# Shaping a nanobody against an anti-sigma regulatory factor

The target is an anti-sigma regulatory factor (Ser/Thr protein kinase) from Umezawaea: MRTTHRTRVDLDLDLGKHPAPPLAELRLHIRRTLGTLGADLVEDVELLTTELVSNAYDHGLRPLSARLWYPSHTNYVRIEVDDTNTHALPVVGTSRLGTFRGRGLLMVDRLAHQWGTAVRTWGKTIWAEVPYALA

The starting binder is a 117-residue nanobody: QLQLVESGGGLVQAGGSMRLSCAASGFAFIFWMGWHRQAPGKQRELVAKIRKSFTTYDDSVKGRFTISRDNTKNTVYLQMNSLKVEDTAVYYCAALAEVGEPFSSYWGQGTQVTVSS

Predicted complex (target, then binder):
């Protein structure tokens, strides 16, 4: 089955090759990928990605990948970060209702339009979306 | 739709303070609200923006300006302290919002802030 991931993925970084969070490399890729959409969006995505990737290194057992999707039909940038830890889960949905898990994801809840967790057999994906205005 | 109405501008001496208000009216999901400014002959630039409790400031105003939001009134405030002549500009309220359509930028008509030496 050809998935929709390939047609929507604008950045896909293998975190498994990096023993520490490759934040400088991620920032460079984000700026190159989103720079024409505006500096404010770039800053928001950099902050979200930093928090999600740092969470994967701090609590994810083994960070696997960071992905970024744009443009989307809904005018959102979507960030996804994979790790192998199915046991240290944020509570999906309830964190947006004023109950937060850990200090690192508080910024994600404040800044993202939506965010959540998809549990998989190999680990989990934590994702976040932020809107942007079309020119 | 969505309307943004600024108030609070005017003339102030350097070193003084001023508070701007922006009320949003209409039905919209507002993601960001904030302030931009445009000095004569210059491009419009971000001053500050707020989402929930998360704030972003231009470096030139950090420590002097404070943005806040009253979600019960859909109103955003900009407290401007230690004003400098270079803060002189038209200040525009802005929002990134969705009114049943894709997210778009919405702008107020602007309010003049003049800082005299």
């Amino acid at each position: 089955m050809r998935t929709t991931h390939r047609t929507r993925v604008d950045l896909d970084l293998d975190l498994g090759k990096h023993p520490a969070p490759p934040l400088a490399e991620l920032r460079l890729h984000i700026r190159r990928t989103l720079g024409t959409l505006g500096a404010d969006l770039v800053e928001d995505v950099e902050l979200l990605t930093t928090e999600l990737v740092s969470n994967a290194y701090d609590h994810g057992l083994r960070p696997l990948s960071a992905r970024l999707w744009y443009p989307s039909h809904t005018n959102y940038v979507r960030i996804e970060v994979d790790d192998t830890n199915t046991h240290a889960l944020p509570v999906v949905g309830t964190s947006r209702l004023g109950t937060f898990r850990g200090r690192g994801l508080l910024m994600v809840d404040r800044l993202a339009h939506q965010w959540g967790t998809a549990v998989r057999t190999w680990g989990k994906t934590i994702w976040a979306e932020v809107p942007y205005a079309l020119a | 739709q969505l309307q943004l109405v600024e108030s609070g501008g005017g003339l102030v001496q350097a070193g003084g303070s001023m508070r701007l208000s922006c009320a949003a009216s209409g039905f919209a999901f507002i993601f960001w609200m904030g302030w931009h400014r445009q000095a004569p002959g210059k491009q419009r630039e971000l001053v500050a923006k707020i989402r929930k409790s998360f704030t972003t400031y231009d470096d030139s105003v950090k420590g002097r300006f404070t943005i806040s939001r009253d979600n019960t009134k859909n109103t955003v405030y900009l407290q401007m302290n230690s004003l400098k002549v270079e803060d002189t500009a038209v200040y525009y309220c802005a929002a990134l919002a969705e009114v049943g359509e894709p997210f778009s930028s919405y702008w107020g008509q602007g309010t003049q802030v003049t800082v005299s030496s």

The target site includes an acidic helical patch (Asp40, Glu43, Asp44), a neighboring helical surface (Leu47, Met107, Asp109, Arg110, Leu111), and a region of strands and loops (Asn75, Tyr76, Ala112, His113, Val130 through Leu134). Numbering is sequential along each chain and follows no antibody scheme.

All structures and binding outcomes here come from computational prediction, not from measurement. Each mutant is made from and compared with the baseline, the best design so far, and mutations are always in the binder.

## Nonpolar contacts of the CDR loops

Problem: Leu96 in CDR3 rests against the target's Pro131, Tyr132 and Ala133. What follows from mutating Leu96 to Lys?

Solution: The mutation is predicted to destabilize the complex severely, so Leu96 stays. No reliable binding arrangement emerges. A charged amine is probably a poor partner for this largely nonpolar stretch, which offers it no opposite charge.

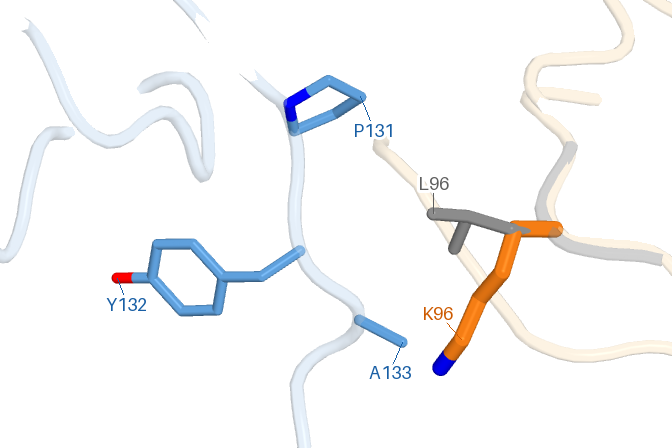
Leu96 to Lys is overlaid on the earlier pose near target Pro131, Tyr132 and Ala133, with the old side chain gray, the new one orange and target residues blue. Dashes in these pictures mark polar contacts in a single prediction; only those that persist from model to model count as bonds in the text.

Problem: Binder Phe31 contacts target Ala112, His113 and Pro131, while binder Phe54 lies against target Leu47, Met107 and Leu111. How does Phe31 to Leu with Phe54 to Tyr fare?

Solution: This mutant is predicted to bind far worse and is dropped. It cannot be placed on the target with confidence. Leucine may cover less surface than a ring, and tyrosine may bury a hydroxyl among nonpolar groups, but the effects cannot be separated.

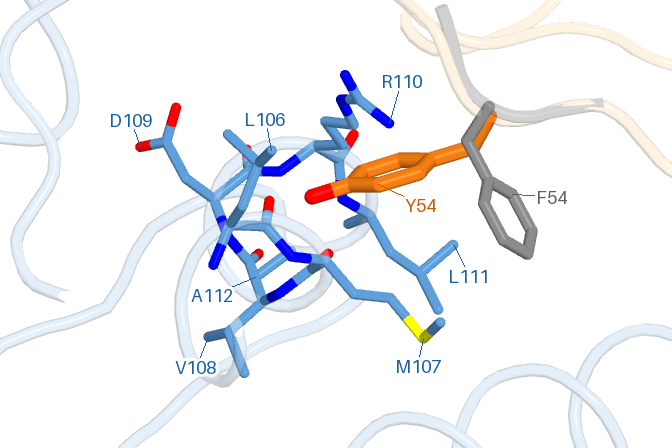
Phe54 to Tyr is overlaid on the earlier pose beside target Leu106 through Ala112.

## CDR2 and the target helices

Problem: Binder Lys49 leans on target Asp40 and forms a salt bridge with Asp44, and binder Thr56 just grazes target Glu43. What do Lys49 to Arg and Thr56 to Ser do together?

Solution: The pair is predicted to boost binding, and both mutations enter the baseline. Arg49 retains the old contacts, adds a salt bridge to target Glu43 and hydrogen bonds to the Asp40 backbone. Ser56 also hydrogen bonds to Glu43. Arginine's broad charged group plausibly spans neighboring acids better than lysine's amine, though either mutation could supply the gain.

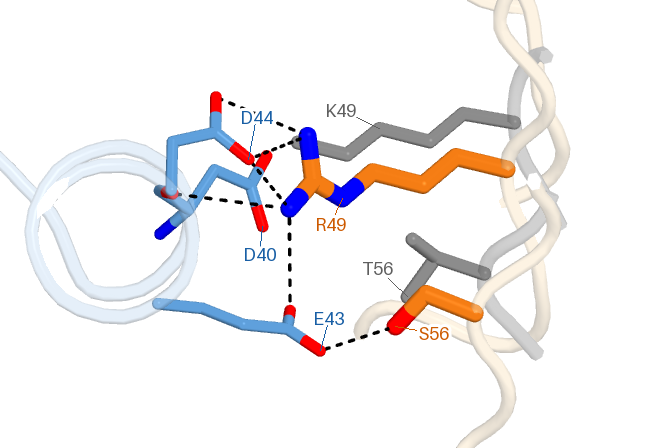
Lys49 to Arg and Thr56 to Ser appear with target Asp40, Glu43 and Asp44.

Problem: Binder Arg51 hydrogen bonds to the target backbone at Arg110, Leu111 and Ala112 and presses against Leu111. Binder Leu96 still covers target Pro131 through Ala133. What happens with Arg51 to Trp plus Leu96 to Trp?

Solution: The combination is predicted to be strongly deleterious and is discarded. The model finds no convincing pose. Tryptophan cannot reproduce arginine's fan of hydrogen bond donors, and its bulk may be hard to fit at either position.

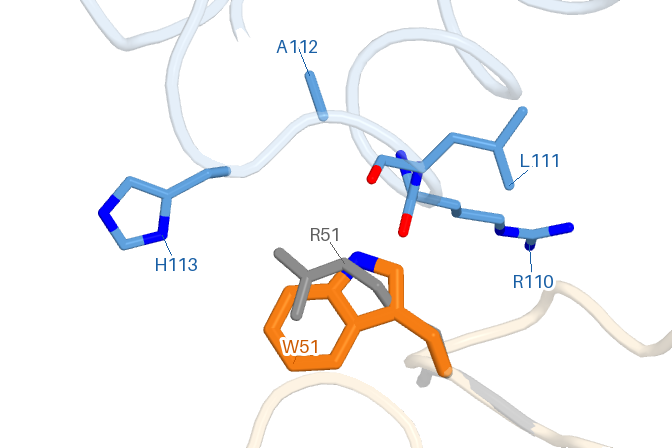
Arg51 to Trp is overlaid on the earlier pose beside target Arg110 through His113.

Problem: With binder Arg51 making those same backbone contacts, what is the effect of Arg51 to Gln alone?

Solution: Binding is predicted to diminish sharply, so arginine is retained. Again the binder's placement is uncertain. Glutamine can donate hydrogen bonds but is shorter and uncharged, which suggests that arginine's reach and charge suit the backbone carbonyls at the end of this target helix.

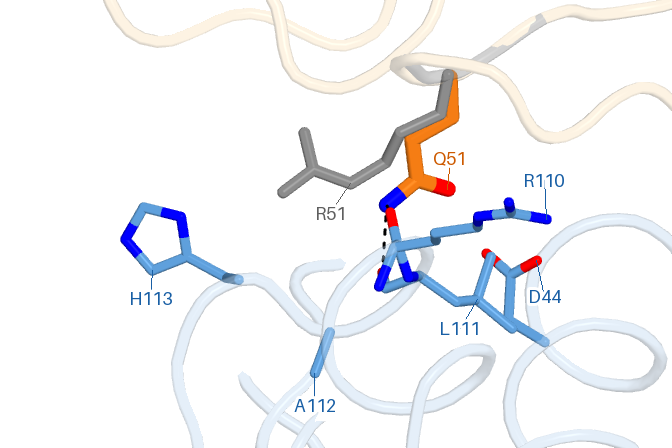
Arg51 to Gln is shown with target Asp44 and Arg110 through His113.

## CDR3, CDR1 and the acidic patch

Problem: Glu101 in CDR3 has no persistent contact with the target. Does Glu101 to Asp matter?

Solution: The mutant is predicted to bind worse, and Glu101 remains. Aspartate makes no lasting contact either, so the contacts do not explain the loss.

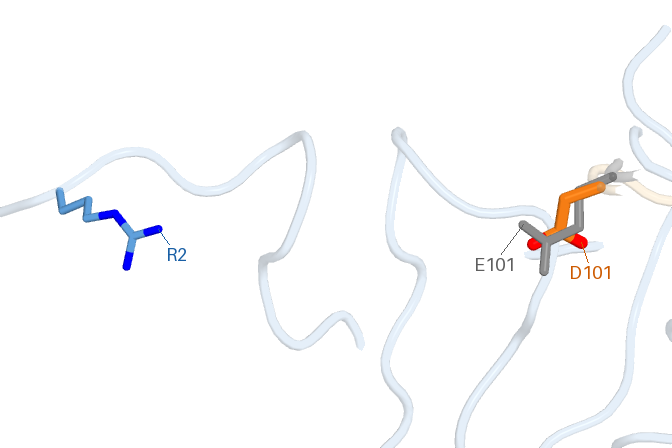
Glu101 to Asp is shown with target Arg2.

Problem: Binder Trp32 hydrogen bonds to target Asp44 and lies against it and Leu111, while binder Arg49 engages target Asp40, Glu43 and Asp44. What comes of Trp32 to His with Arg49 to Lys?

Solution: Together they are predicted to destabilize the complex greatly, and neither is kept. No dependable pose results. Lysine may give up the bridge to Glu43, but the starting design accommodates it, so histidine or the combination probably contributes.

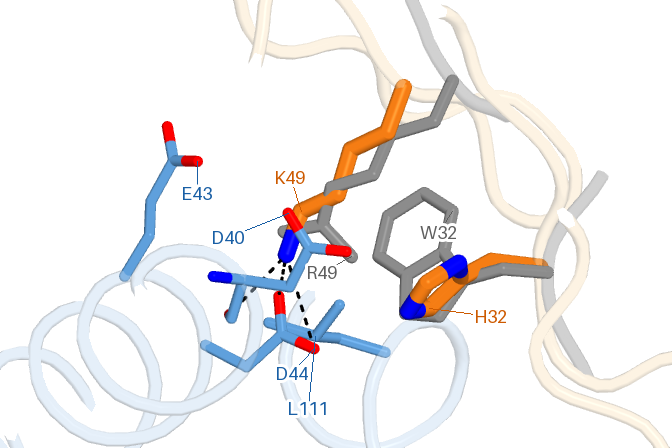
Arg49 to Lys and Trp32 to His appear with target Asp40, Glu43, Asp44 and Leu111.

Problem: Ser105 in CDR3 only brushes target Ala133. How does Ser105 to Arg compare?

Solution: It is predicted to stabilize the complex and joins the baseline. Arg105 forms a salt bridge with target Asp40, and binder Trp32 gains a hydrogen bond to the same residue. The long, positive side chain apparently reaches an acid that serine cannot.

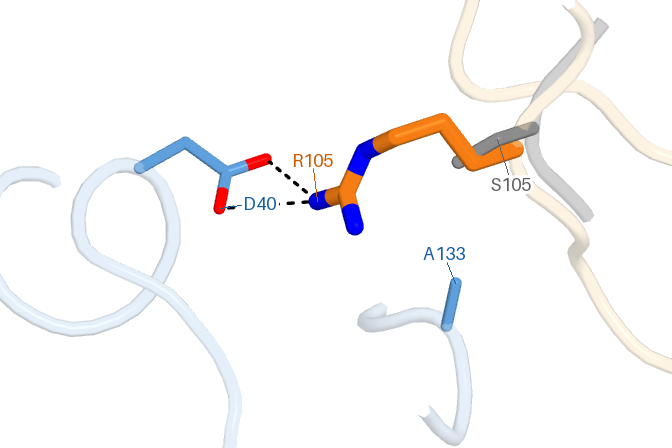
Ser105 to Arg is shown with target Asp40 and Ala133.

Problem: Val99 in CDR3 has no steady partner on the target. What does Val99 to Ser change?

Solution: The mutation is predicted to be neutral, and the baseline keeps valine. Serine finds no partner either, consistent with a position outside the interface.

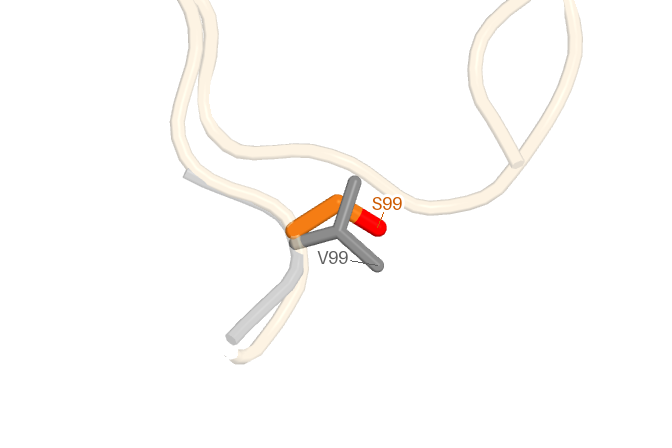
Val99 to Ser is shown with no target residue close enough to draw.

Problem: Binder Trp32 now sits against target Asp40 and hydrogen bonds to it. What is the result of Trp32 to Ser?

Solution: This mutant is predicted to bind better and becomes the baseline. Ser32 makes no sustained target contact, but the binder's framework Leu46 settles against Asp40. Binder Phe31 loses contact with target Val130, and binder Ser53 loses its hydrogen bond to target Arg110. Removing the large ring may let the nanobody seat more comfortably overall, although the contacts alone do not establish this.

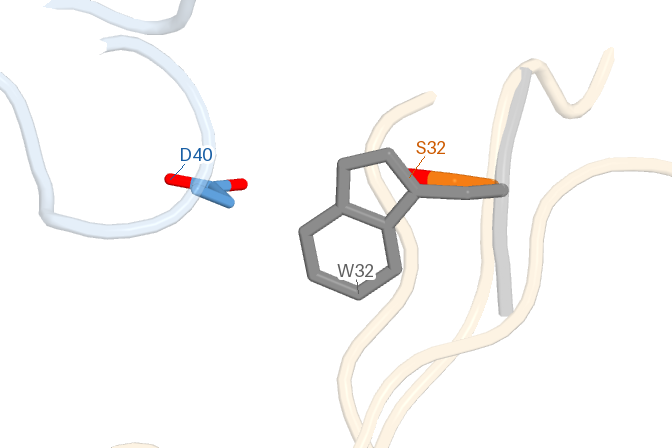
Trp32 to Ser is shown with target Asp40.

## Around target Arg110, and the middle of CDR3

Problem: Binder Lys52 hydrogen bonds to the backbone of target Asp109 and lies along Arg110, which binder Ser53 now scarcely reaches. What about Lys52 to Thr with Ser53 to Tyr?

Solution: The pair is predicted to diminish binding greatly and is set aside. Its position on the target is unresolved. Threonine may be too short to reach the backbone, or tyrosine may crowd Arg110.

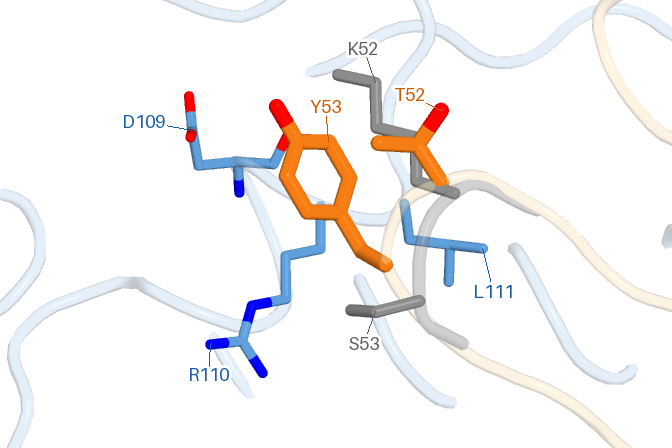
Lys52 to Thr and Ser53 to Tyr are overlaid on the earlier pose near target Asp109, Arg110 and Leu111.

Problem: Binder Phe54 covers target Leu47, Met107 and Leu111. How does the complex respond to Phe54 to His?

Solution: The mutation is predicted to be deleterious, so phenylalanine stays. His54 still touches Met107 and Leu111 but loses Leu47, and binder Arg51 loses its hydrogen bond to the Leu111 backbone. A smaller, more polar ring probably fills this hydrophobic patch less well.

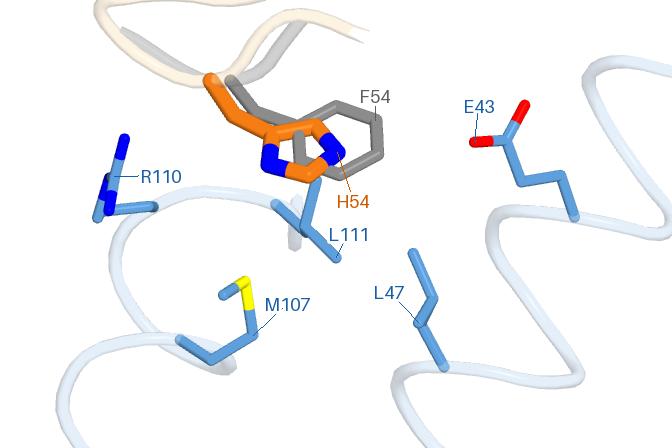
Phe54 to His appears with target Glu43, Leu47, Met107, Arg110 and Leu111.

Problem: Binder Val99 still lacks a regular target contact. What does Val99 to Ser do now that the baseline carries Ser32?

Solution: It is predicted to leave binding about the same and is not adopted. Ser99 again has no consistent contact, so the target seems indifferent to this swap.

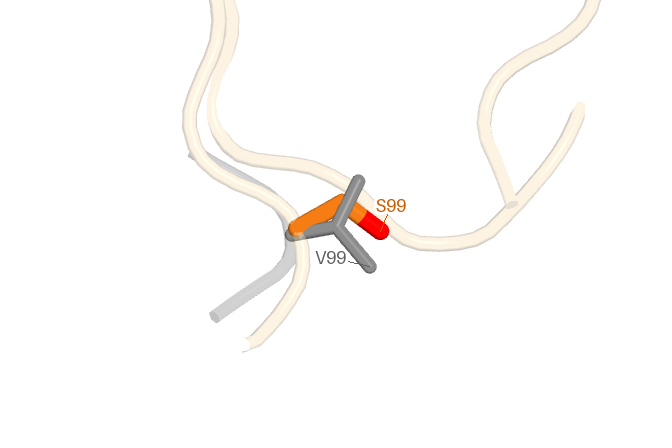
Val99 to Ser appears without any target residue in drawing range.

Problem: Binder Ser53 makes only glancing contact with target Arg110, and binder Glu98 has no stable target contact. What follows from Ser53 to Asp with Glu98 to Thr?

Solution: The combination is predicted to be beneficial, and both mutations carry forward. Asp53 nestles against Arg110, forms a salt bridge with it and hydrogen bonds to it through the binder backbone. Thr98 has no steady partner. Charge pairing at position 53 is the likelier explanation, but no mutant isolates it.

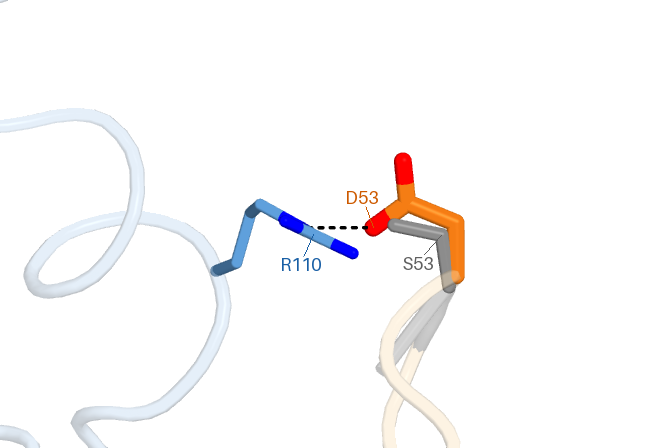
Ser53 to Asp is shown with target Arg110.

## Target Glu43 and Asp40

Problem: Binder Ser56 hydrogen bonds to target Glu43, and binder Arg105 pairs with target Asp40. What do Ser56 to Asn and Arg105 to Ala do?

Solution: The mutant is predicted to bind much worse, leaving the baseline unchanged. Asn56 preserves the hydrogen bond, but Ala105 has no salt bridge and merely skims target Ala133. The binder also loses Leu46's contact with Asp40, Arg49's bridge to Glu43 and Asp53's backbone hydrogen bond to target Arg110. Weaker charge pairing is a plausible cause, and both mutations may contribute.

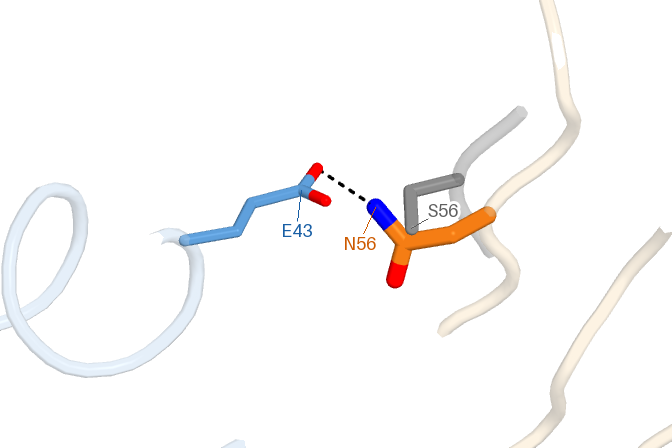
Ser56 to Asn is shown with target Glu43.

Problem: Starting again from the hydrogen bond between binder Ser56 and target Glu43, what does Ser56 to Arg do?

Solution: It is predicted to destabilize the complex, so serine remains. Arg56 lies against Glu43 and forms a salt bridge, but binder Arg49 loses its own bridge to that acid. Binder Leu46's contact with target Asp40 and binder Asp53's backbone bond to target Arg110 disappear again. The arginines may compete, and the same losses in the Asn56 mutant hint that larger residues here disturb the fit.

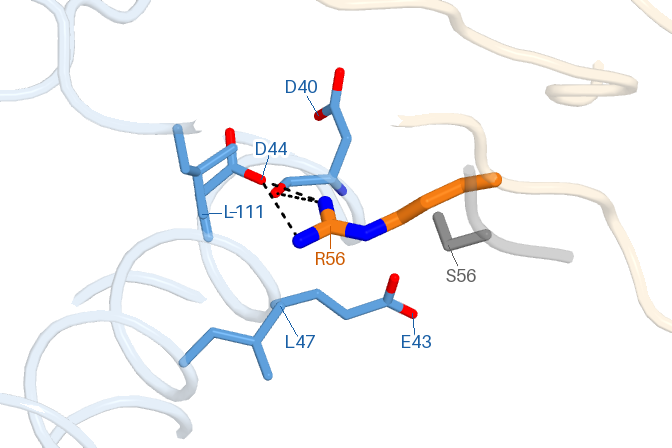
Ser56 to Arg appears with target Asp40, Glu43, Asp44, Leu47 and Leu111.

## CDR3 along the strands and loops

Problem: Binder Ser104 is in marginal contact with target Ala133. What is the effect of Ser104 to Arg?

Solution: The change is predicted to be neutral and is not kept. Arg104 also only grazes Ala133. Unlike its neighbor Arg105, it finds no acidic partner, suggesting that positive charge alone is not enough.

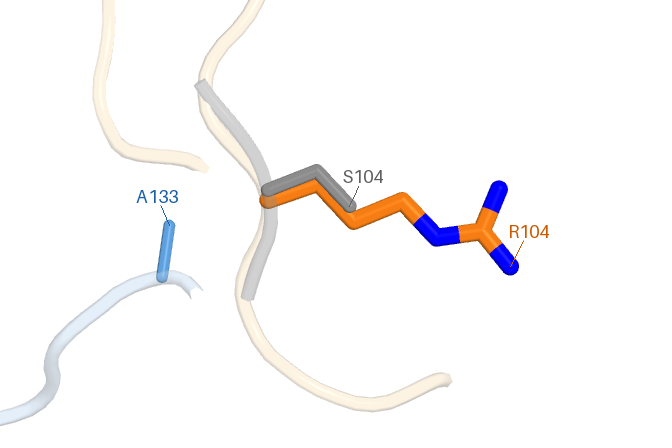
Ser104 to Arg is shown with target Ala133.

Problem: Binder Phe103 rests on target Tyr76 and Pro131, and its backbone hydrogen bonds to target Asn75. How does Phe103 to Tyr fare?

Solution: Tyrosine is predicted to diminish binding, and Phe103 stays. Tyr103 touches the same target residues but lacks the backbone hydrogen bond. Binder Pro102 gains contact with target Leu134, while binder Phe29 leaves target His113. Making room for the hydroxyl may shift the loops.

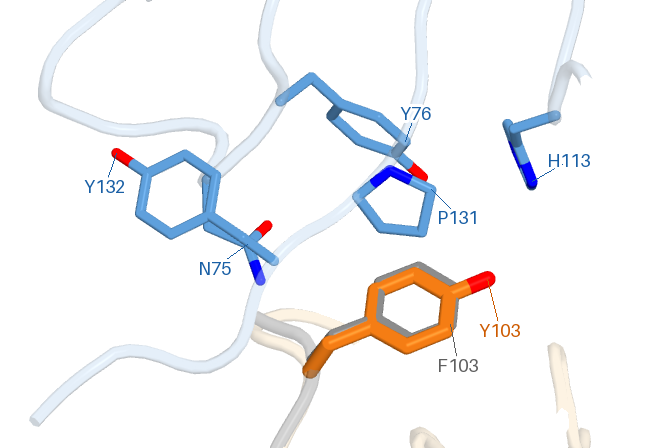
Phe103 to Tyr appears with target Asn75, Tyr76, His113, Pro131 and Tyr132.

## The whole interface

The best design carries Trp32 to Ser, Lys49 to Arg, Ser53 to Asp, Thr56 to Ser, Glu98 to Thr and Ser105 to Arg. It is predicted to bind far better than the starting nanobody, with a confidently modelled interface.

Its sequence is: QLQLVESGGGLVQAGGSMRLSCAASGFAFIFSMGWHRQAPGKQRELVARIRKDFTSYDDSVKGRFTISRDNTKNTVYLQMNSLKVEDTAVYYCAALATVGEPFSRYWGQGTQVTVSS

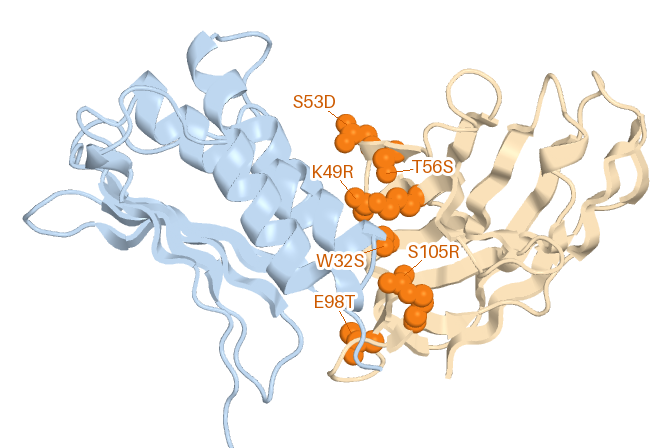
The whole final complex shows the target in pale blue, the binder in pale orange and side chains that differ from the start as orange spheres.

The predictions favor a binder that matches the target's charges locally. Binder Arg49 pairs with target Glu43 and Asp44, binder Arg105 with target Asp40, and binder Asp53 with target Arg110. Long, positive hydrogen bond donors at binder positions 51 and 52 hold the target backbone where its helix ends, with the clearest support for Arg51.

On the nonpolar surfaces, they favor binder Phe54 against target Leu47, Met107 and Leu111, binder Leu96 along target Pro131 through Ala133, and binder Phe103 on target Tyr76 and Pro131. The binder's Phe29 and Phe31 cover target His113. Small serines suit binder positions 32 and 56, and glutamate is preferred to aspartate at 101, where it hydrogen bonds to target Tyr76 in the final model.

The predictions argue against putting a positive charge at binder position 96, making the rings at 54 or 103 more polar, or shortening Arg51. They also disfavor arginine at 56, where the new salt bridge comes at the expense of existing contacts.